The target is DNA-directed RNA polymerase subunit delta from Virgibacillus.

Target sequence: MSLADYSKEQLQDMSMIEIANLILIDEKKAMDFRDIFEKVAEIKGYSENQKIEYMAQFYTDLNVNGHFMTLGSNMWGLKRWYPVEQIDEDITVTPKKKRRKRRKRLLKISMKLKKI

Starting binder: SEEVDAIFKLILSTLMKLNDLIYNLKQTGKYDPAGVEEVKRDIKEIDRMIKALGPDVSDKIKRKQYYQLKVPEALLAYLLRLIKIYEALAAANN

Predicted structure:
Amino acid sequence: MSLADYSKEQLQDMSMIEIANLILIDEKKAMDFRDIFEKVAEIKGYSENQKIEYMAQFYTDLNVNGHFMTLGSNMWGLKRWYPVEQIDEDITVTPKKKRRKRRKRLLKISMKLKKI
Amino acid sequence: SEEVDAIFKLILSTLMKLNDLIYNLKQTGKYDPAGVEEVKRDIKEIDRMIKALGPDVSDKIKRKQYYQLKVPEALLAYLLRLIKIYEALAAANN
């Protein structure tokens, strides 16, 4: 699955997020948010004024979509590329998440010992 | 317009700052009070800029929502939800 698999007309009918998914698949690594958006805007044919309005929308959509994750420093990749420990999200549970991860690891070790 | 452009630019900048605050809190467990205050100042400025729009400009923005493009007010509401999430996550760290 690649940008090259789609006609110009097909890409024009896709959402910004759908195009971003294809862009990242072709890149095969995390990209800076702005670089992703510039490629989306080029494919969509956005004017400079449209870019300003759609960029904030696009950033919001990346955050809420669930298939993308930030790696910090404005870098974004596909969630499926990374180990579950980086992805798992208890995104809503941060410092207590560290405590829960520690408990989760201890439970995992206990389960492995029982298997033996 | 330039006024509307400035609003969306500040919204994006503020979203990115807040996302970094959330990311860093999750990675380090450290609350960043200076970063939070900066985001809160930006949110207040976005609110002032939206309220300062003339009725003609405001009506044009509202009509764009018909095409499923979020208006600045909707993005500001999202920012307000995110800042509450950050502070709740930080409080849970205590």

Every structure and outcome described here comes from computation, and none from measurement.

## Round 1: L15Q

The starting binder is our first template, the design to be changed and compared against. Its L15, in helix 1, rests against target Y59. The predicted consequence of L15Q is greatly weakened binding. No reliable pose emerges, so we can only infer that polar glutamine is a poor substitute for leucine beside an aromatic ring. The template stays.

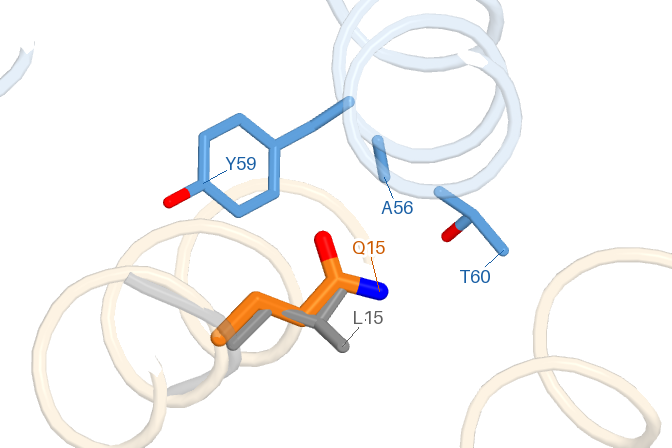
L15Q laid onto the earlier pose, with the old side chain gray, the new one orange, and target A56, Y59 and T60 blue. These views use one predicted model apiece and draw its polar contacts as dashes; the text follows the consensus of the predictions, so the two can differ.

## Round 2: G29K

Binder G29 lies in a loop and has no steady contact with the target. G29K, applied to this binder, yields a tighter predicted complex. The pose shifts, but the lysine finds no lasting partner either, so the contacts do not explain the gain. G29K joins the template.

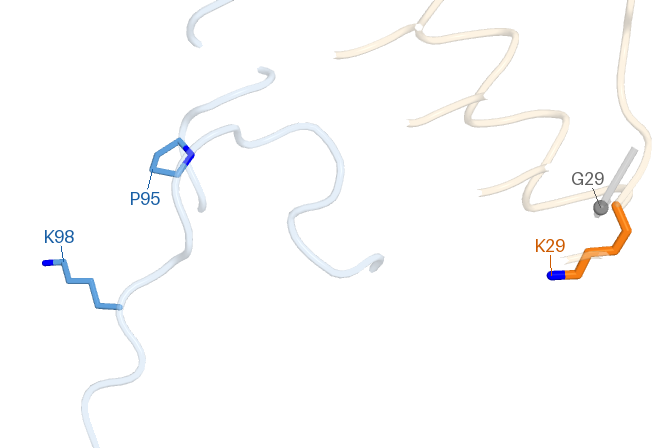
G29K, shown with target P95 and K98.

## Round 3: I11M+M16Y

In binder helix 1, I11 only grazes target A56, while M16 lies against target Y59. Predicted binding after I11M+M16Y is sharply reduced, and the complex cannot be placed with confidence. A rigid tyrosine may not fit where flexible methionine does, though I11M could also be responsible. Neither is kept.

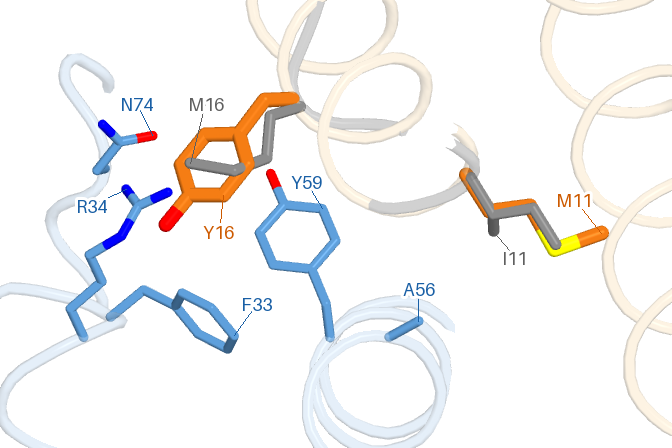
I11M+M16Y laid onto the earlier pose, with target F33, A56, Y59 and N74.

## Round 4: K9R+Y23F

Both positions are in binder helix 1. K9 touches target I52, and Y23 sits against target L71 and G72, hydrogen-bonding to the L71 backbone. The K9R+Y23F change is about neutral for predicted binding.

Arginine still touches I52, and phenylalanine keeps the ring contacts while losing the hydrogen bond. This suggests that the hydroxyl is dispensable, unless the changes offset each other. The template is unchanged.

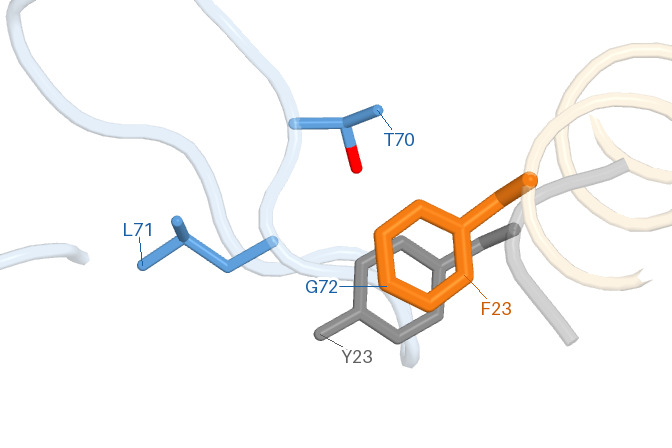
Y23F, shown with target T70, L71 and G72.

## Round 5: N19D

Binder N19, in helix 1, leans on target Y59 and hydrogen-bonds to both Y59 and N63. The predicted consequence of N19D is much weaker binding.

The pose shifts, and D19 keeps its contacts with Y59 but loses N63. Aspartate is close to asparagine in size, but it is charged and its side chain normally only accepts hydrogen bonds. In this pose it may have too few partners to repay the cost of leaving water. The template keeps N19.

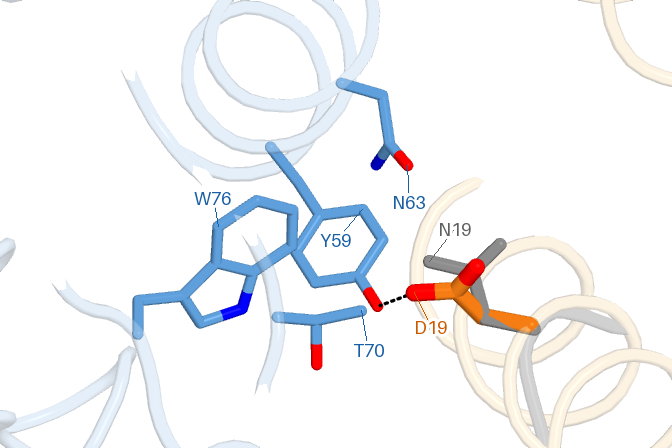
N19D with the old binder laid onto the new pose, showing target Y59, N63, T70 and W76.

## Round 6: L15Q

This change returns on a template that now carries G29K, with binder L15 still against target Y59. Applied here, L15Q yields a far looser predicted binder and is dropped.

This time there is a pose to inspect: Q15 touches target Y59 and T60 and hydrogen-bonds to the side chain and backbone of T60. New hydrogen bonds need not be a net gain, because they replace bonds to water. Here they probably fail to make up for the loss of a buried leucine.

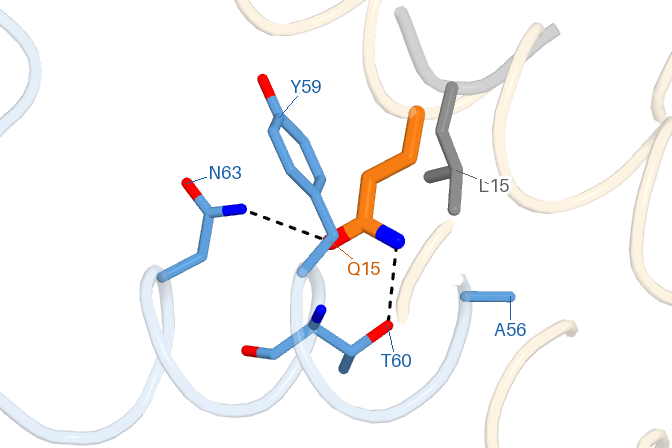
L15Q, shown with target A56, Y59, T60 and N63.

## Round 7: M16F+N19Y

Binder M16 and N19, a helical turn apart, both touch target Y59, and N19 hydrogen-bonds to Y59 and N63. Binding after M16F+N19Y is predicted to fall steeply, and no dependable pose is found. The added rings may crowd Y59, or the loss of the asparagine's bonds may matter more. Both changes are discarded.

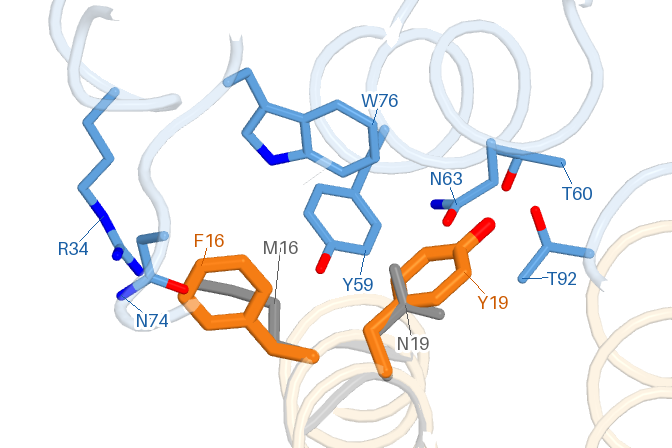
M16F+N19Y laid onto the earlier pose, with target Y59, N63, N74 and W76.

## Round 8: F8I+Q65N

Binder F8, in helix 1, covers target I52 and E53, while binder Q65, in helix 3, has no steady partner on the target. The F8I+Q65N change badly hurts predicted binding and leaves the pose uncertain. Isoleucine may lack the reach and broad face of the ring, although the effect of Q65N cannot be separated out. The template stands.

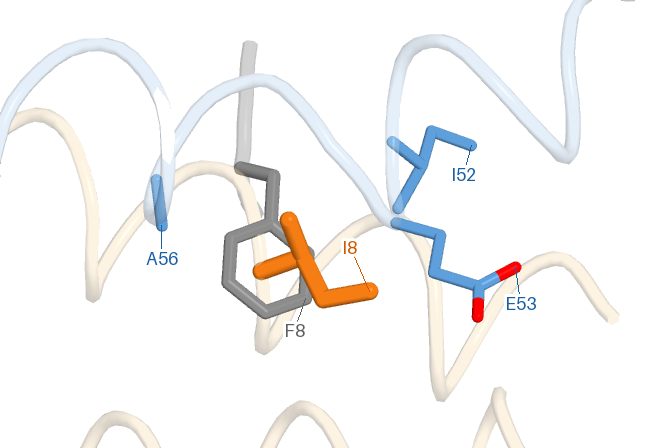
F8I, shown with target I52, E53 and A56.

## Round 9: M16Y+D20Q

In binder helix 1, M16 meets target Y59 and D20 just brushes target S73. The predicted consequence of M16Y+D20Q is a large loss of binding, with no trustworthy pose, so neither is kept. An aromatic residue at binder position 16 again accompanies a loss. That hints at limited room, but each such variant carries a second change.

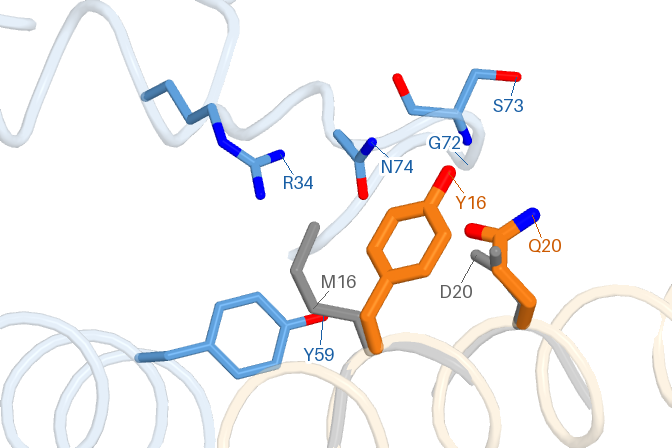
M16Y+D20Q laid onto the earlier pose, with target Y59, S73 and N74.

## Round 10: L15R+N19F

Binder L15 and N19 both lie against target Y59, with N19 also hydrogen-bonded to Y59 and N63. L15R+N19F yields a much looser predicted binder, whose placement is unresolved. It puts a charge at a hydrophobic contact and a nonpolar ring at a hydrogen-bonding one, and either mismatch could be enough. We keep the template.

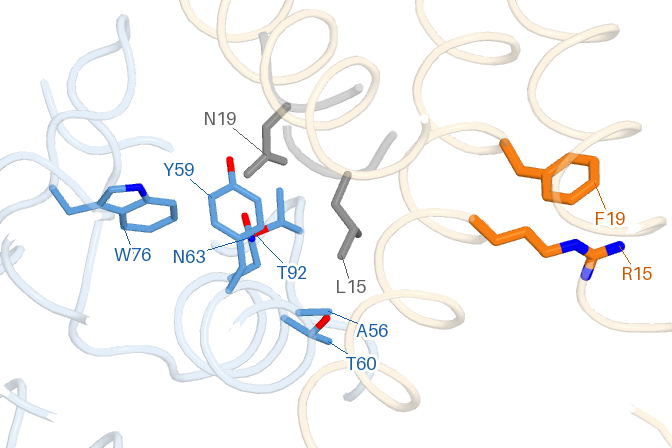
L15R+N19F laid onto the earlier pose, with target Y59, T60, N63 and W76.

## Round 11: L12I+K70N

Binder L12, in helix 1, nestles among target F33, M55, A56 and Y59. Binder K70, in helix 3, forms a salt bridge with target D61 and a hydrogen bond from its own backbone to target Q57. Predicted binding after L12I+K70N is greatly reduced, and the pair is rejected.

Without a reliable pose, the cause is open. Isoleucine branches closer to the backbone and may fit the pocket poorly, while neutral asparagine cannot form the salt bridge.

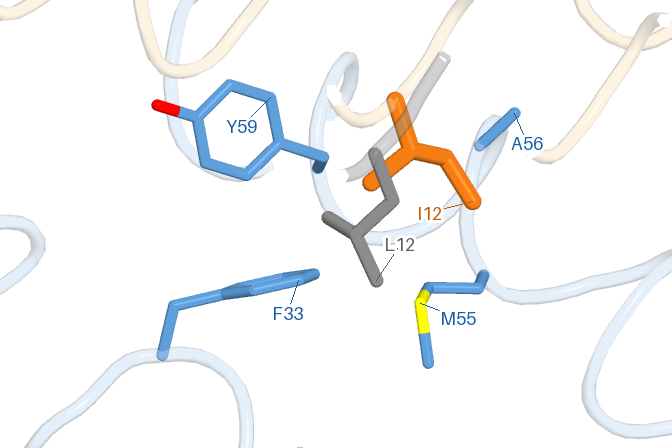
L12I, shown with target F33, M55, A56 and Y59.

## Round 12: F8D+M16V

Along binder helix 1, F8 contacts target I52 and E53, and M16 contacts target Y59. The F8D+M16V change severely hurts predicted binding, and no clear pose results. Aspartate would replace a hydrophobic surface with a negative charge near E53, and valine is shorter than methionine and less comfortable in a helix. Either could contribute, and neither goes forward.

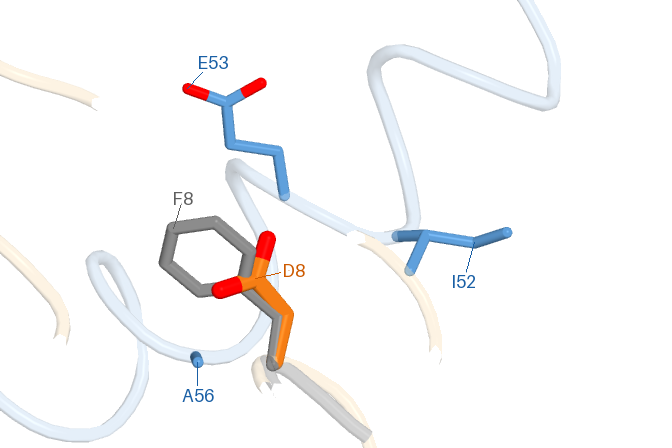
F8D laid onto the earlier pose, with target I52, E53 and A56.

## Round 13: F8P+L69Y

Binder F8 lies over target I52 and E53, and binder L69, in helix 3, touches target Y54 and Q57. The predicted consequence of F8P+L69Y is far weaker binding, so the template stays.

In a shifted pose, both positions keep their partners. Y69 also reaches the target's M16 and uses its backbone to hydrogen-bond to target E53, while binder I11 settles against target A56. These added contacts do not explain the loss. One possibility is that proline, which lacks a backbone NH, strains helix 1 while burying less surface than phenylalanine.

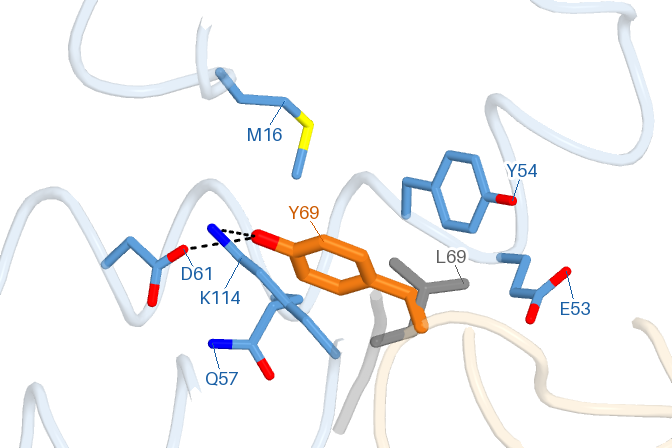
L69Y with the old binder laid onto the new pose, showing target M16, E53, Y54 and Q57.

## Round 14: L12F+Y78F

Binder L12 occupies the pocket lined by target F33, M55, A56 and Y59, and binder Y78, in helix 3, meets target T60, N63 and V64. L12F+Y78F, applied to this template, yields a far looser predicted complex with no settled pose. Phenylalanine may overfill the pocket, though removing the Y78 hydroxyl could matter too. Both are set aside.

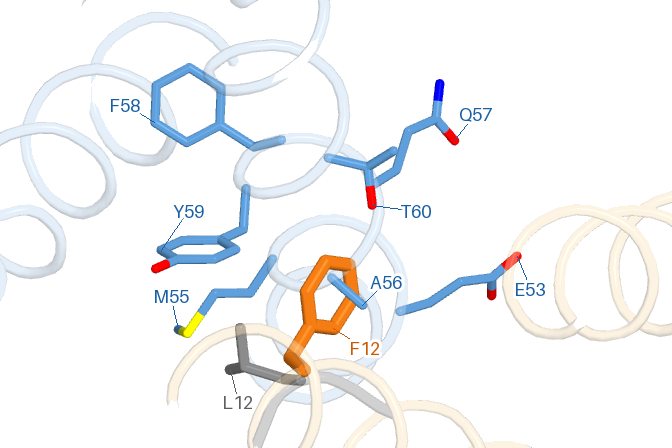
L12F laid onto the earlier pose, with target M55, A56, F58 and Y59.

## Round 15: A74K+L89I

Binder A74 and L89 are in helix 3, and neither touches the target consistently. Predicted binding after A74K+L89I is improved, and both enter the template.

K74 now lies against target R105, and I89 against target I91. Binder K40, I43 and K44 also pick up target I116. Lysine and arginine are both positive, so their contact is not a salt bridge. A wider contact surface may explain the gain, but we cannot assign it to either change.

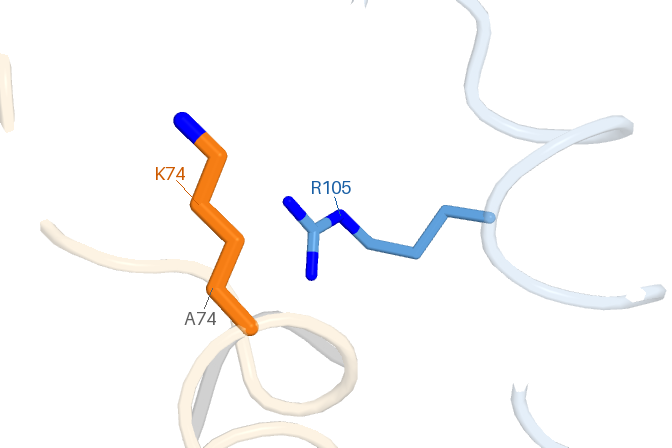
A74K with the old binder laid onto the new pose, showing target R105.

## Round 16: L15Q+N19D

In the new template, binder L15 and N19 still touch target Y59, and N19 still hydrogen-bonds to Y59 and N63. The L15Q+N19D change greatly hurts predicted binding and gives no credible pose. Losing the leucine while adding a charge probably makes the surface facing Y59 too polar. The pair is not kept.

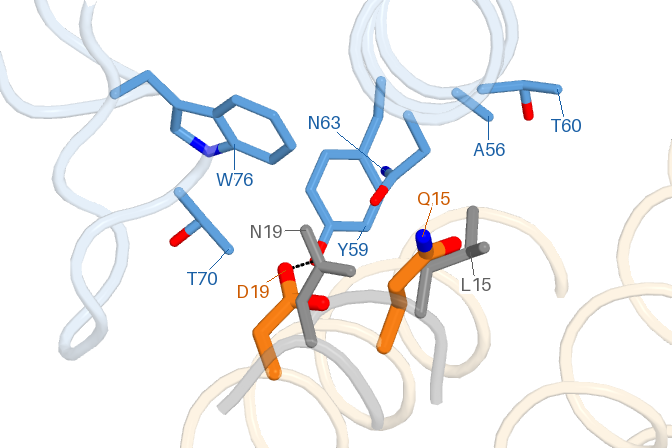
L15Q+N19D, shown with target Y59, T60, N63 and W76.

## Round 17: N19D+Q65M

Binder N19 rests on target Y59 and hydrogen-bonds to Y59 and N63, whereas binder Q65, in helix 3, has no regular target contact. The predicted consequence of N19D+Q65M is strengthened binding, and this becomes the template.

The pose is different. D19 bonds to both Y59 and N63 and fits against target Y59, T70 and W76, while M65 makes no steady contact. Compare round 5, where D19 loses N63: aspartate may suit this site when the pose satisfies it more fully. Q65M, the changes from round 15, or both might enable that pose, but the contacts do not show how.

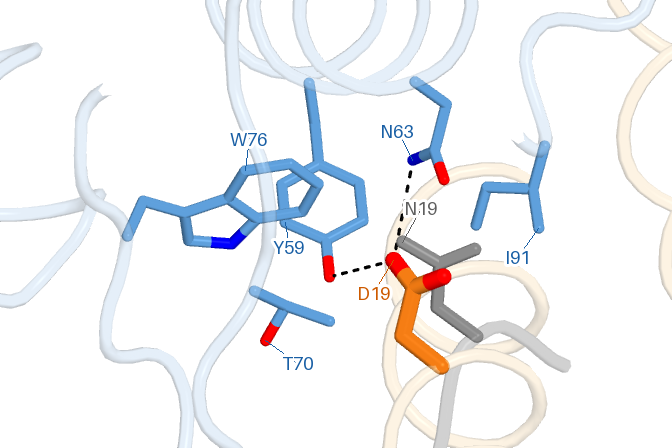
N19D, shown with target Y59, N63, T70 and W76.

## The resulting design

The best design comes from round 17 and carries G29K+A74K+L89I+N19D+Q65M. It is predicted to bind far better than the start, with a confidently modelled interface.

Final binder: SEEVDAIFKLILSTLMKLDDLIYNLKQTKKYDPAGVEEVKRDIKEIDRMIKALGPDVSDKIKRKMYYQLKVPEKLLAYLLRLIKIYEAIAAANN

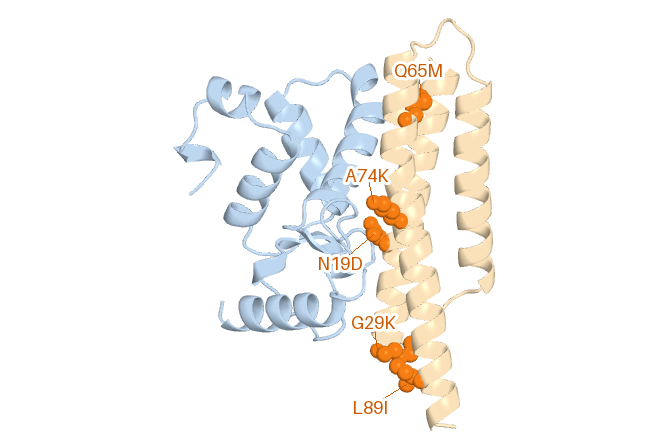
The final complex, with the target pale blue, the binder pale orange, and side chains that differ from the start as orange spheres.

## What this target wants

The predictions favor a binder helix that lays hydrophobic side chains along the target's I52 to T60 stretch. In the final model, binder F8 covers target E53 and A56, binder L12 sits among target F33, M55, A56 and Y59, and binder L15 and M16 flank Y59. Binder position 19 does best with a small polar side chain that bonds to both target Y59 and N63, whether asparagine or, in a suitable pose, aspartate. Beyond it, binder D20 bonds to the backbone of target S73, and a ring at binder position 23, apparently either tyrosine or phenylalanine, meets target L71 and G72.

Binder helix 3 adds support: K64 pairs with target E53, Q68 bonds to target Q57, and V71 touches target T60 and V64. The changes kept at binder positions 29, 65, 74 and 89 lie outside the main final contacts, which suggests more room for improvement around the core than within it.

The clearest thing to avoid is a polar replacement for binder L15. The predictions also disfavor replacing F8, reshaping L12, putting a ring or valine at 16, and putting a ring at 19, although those lessons all rest on paired changes.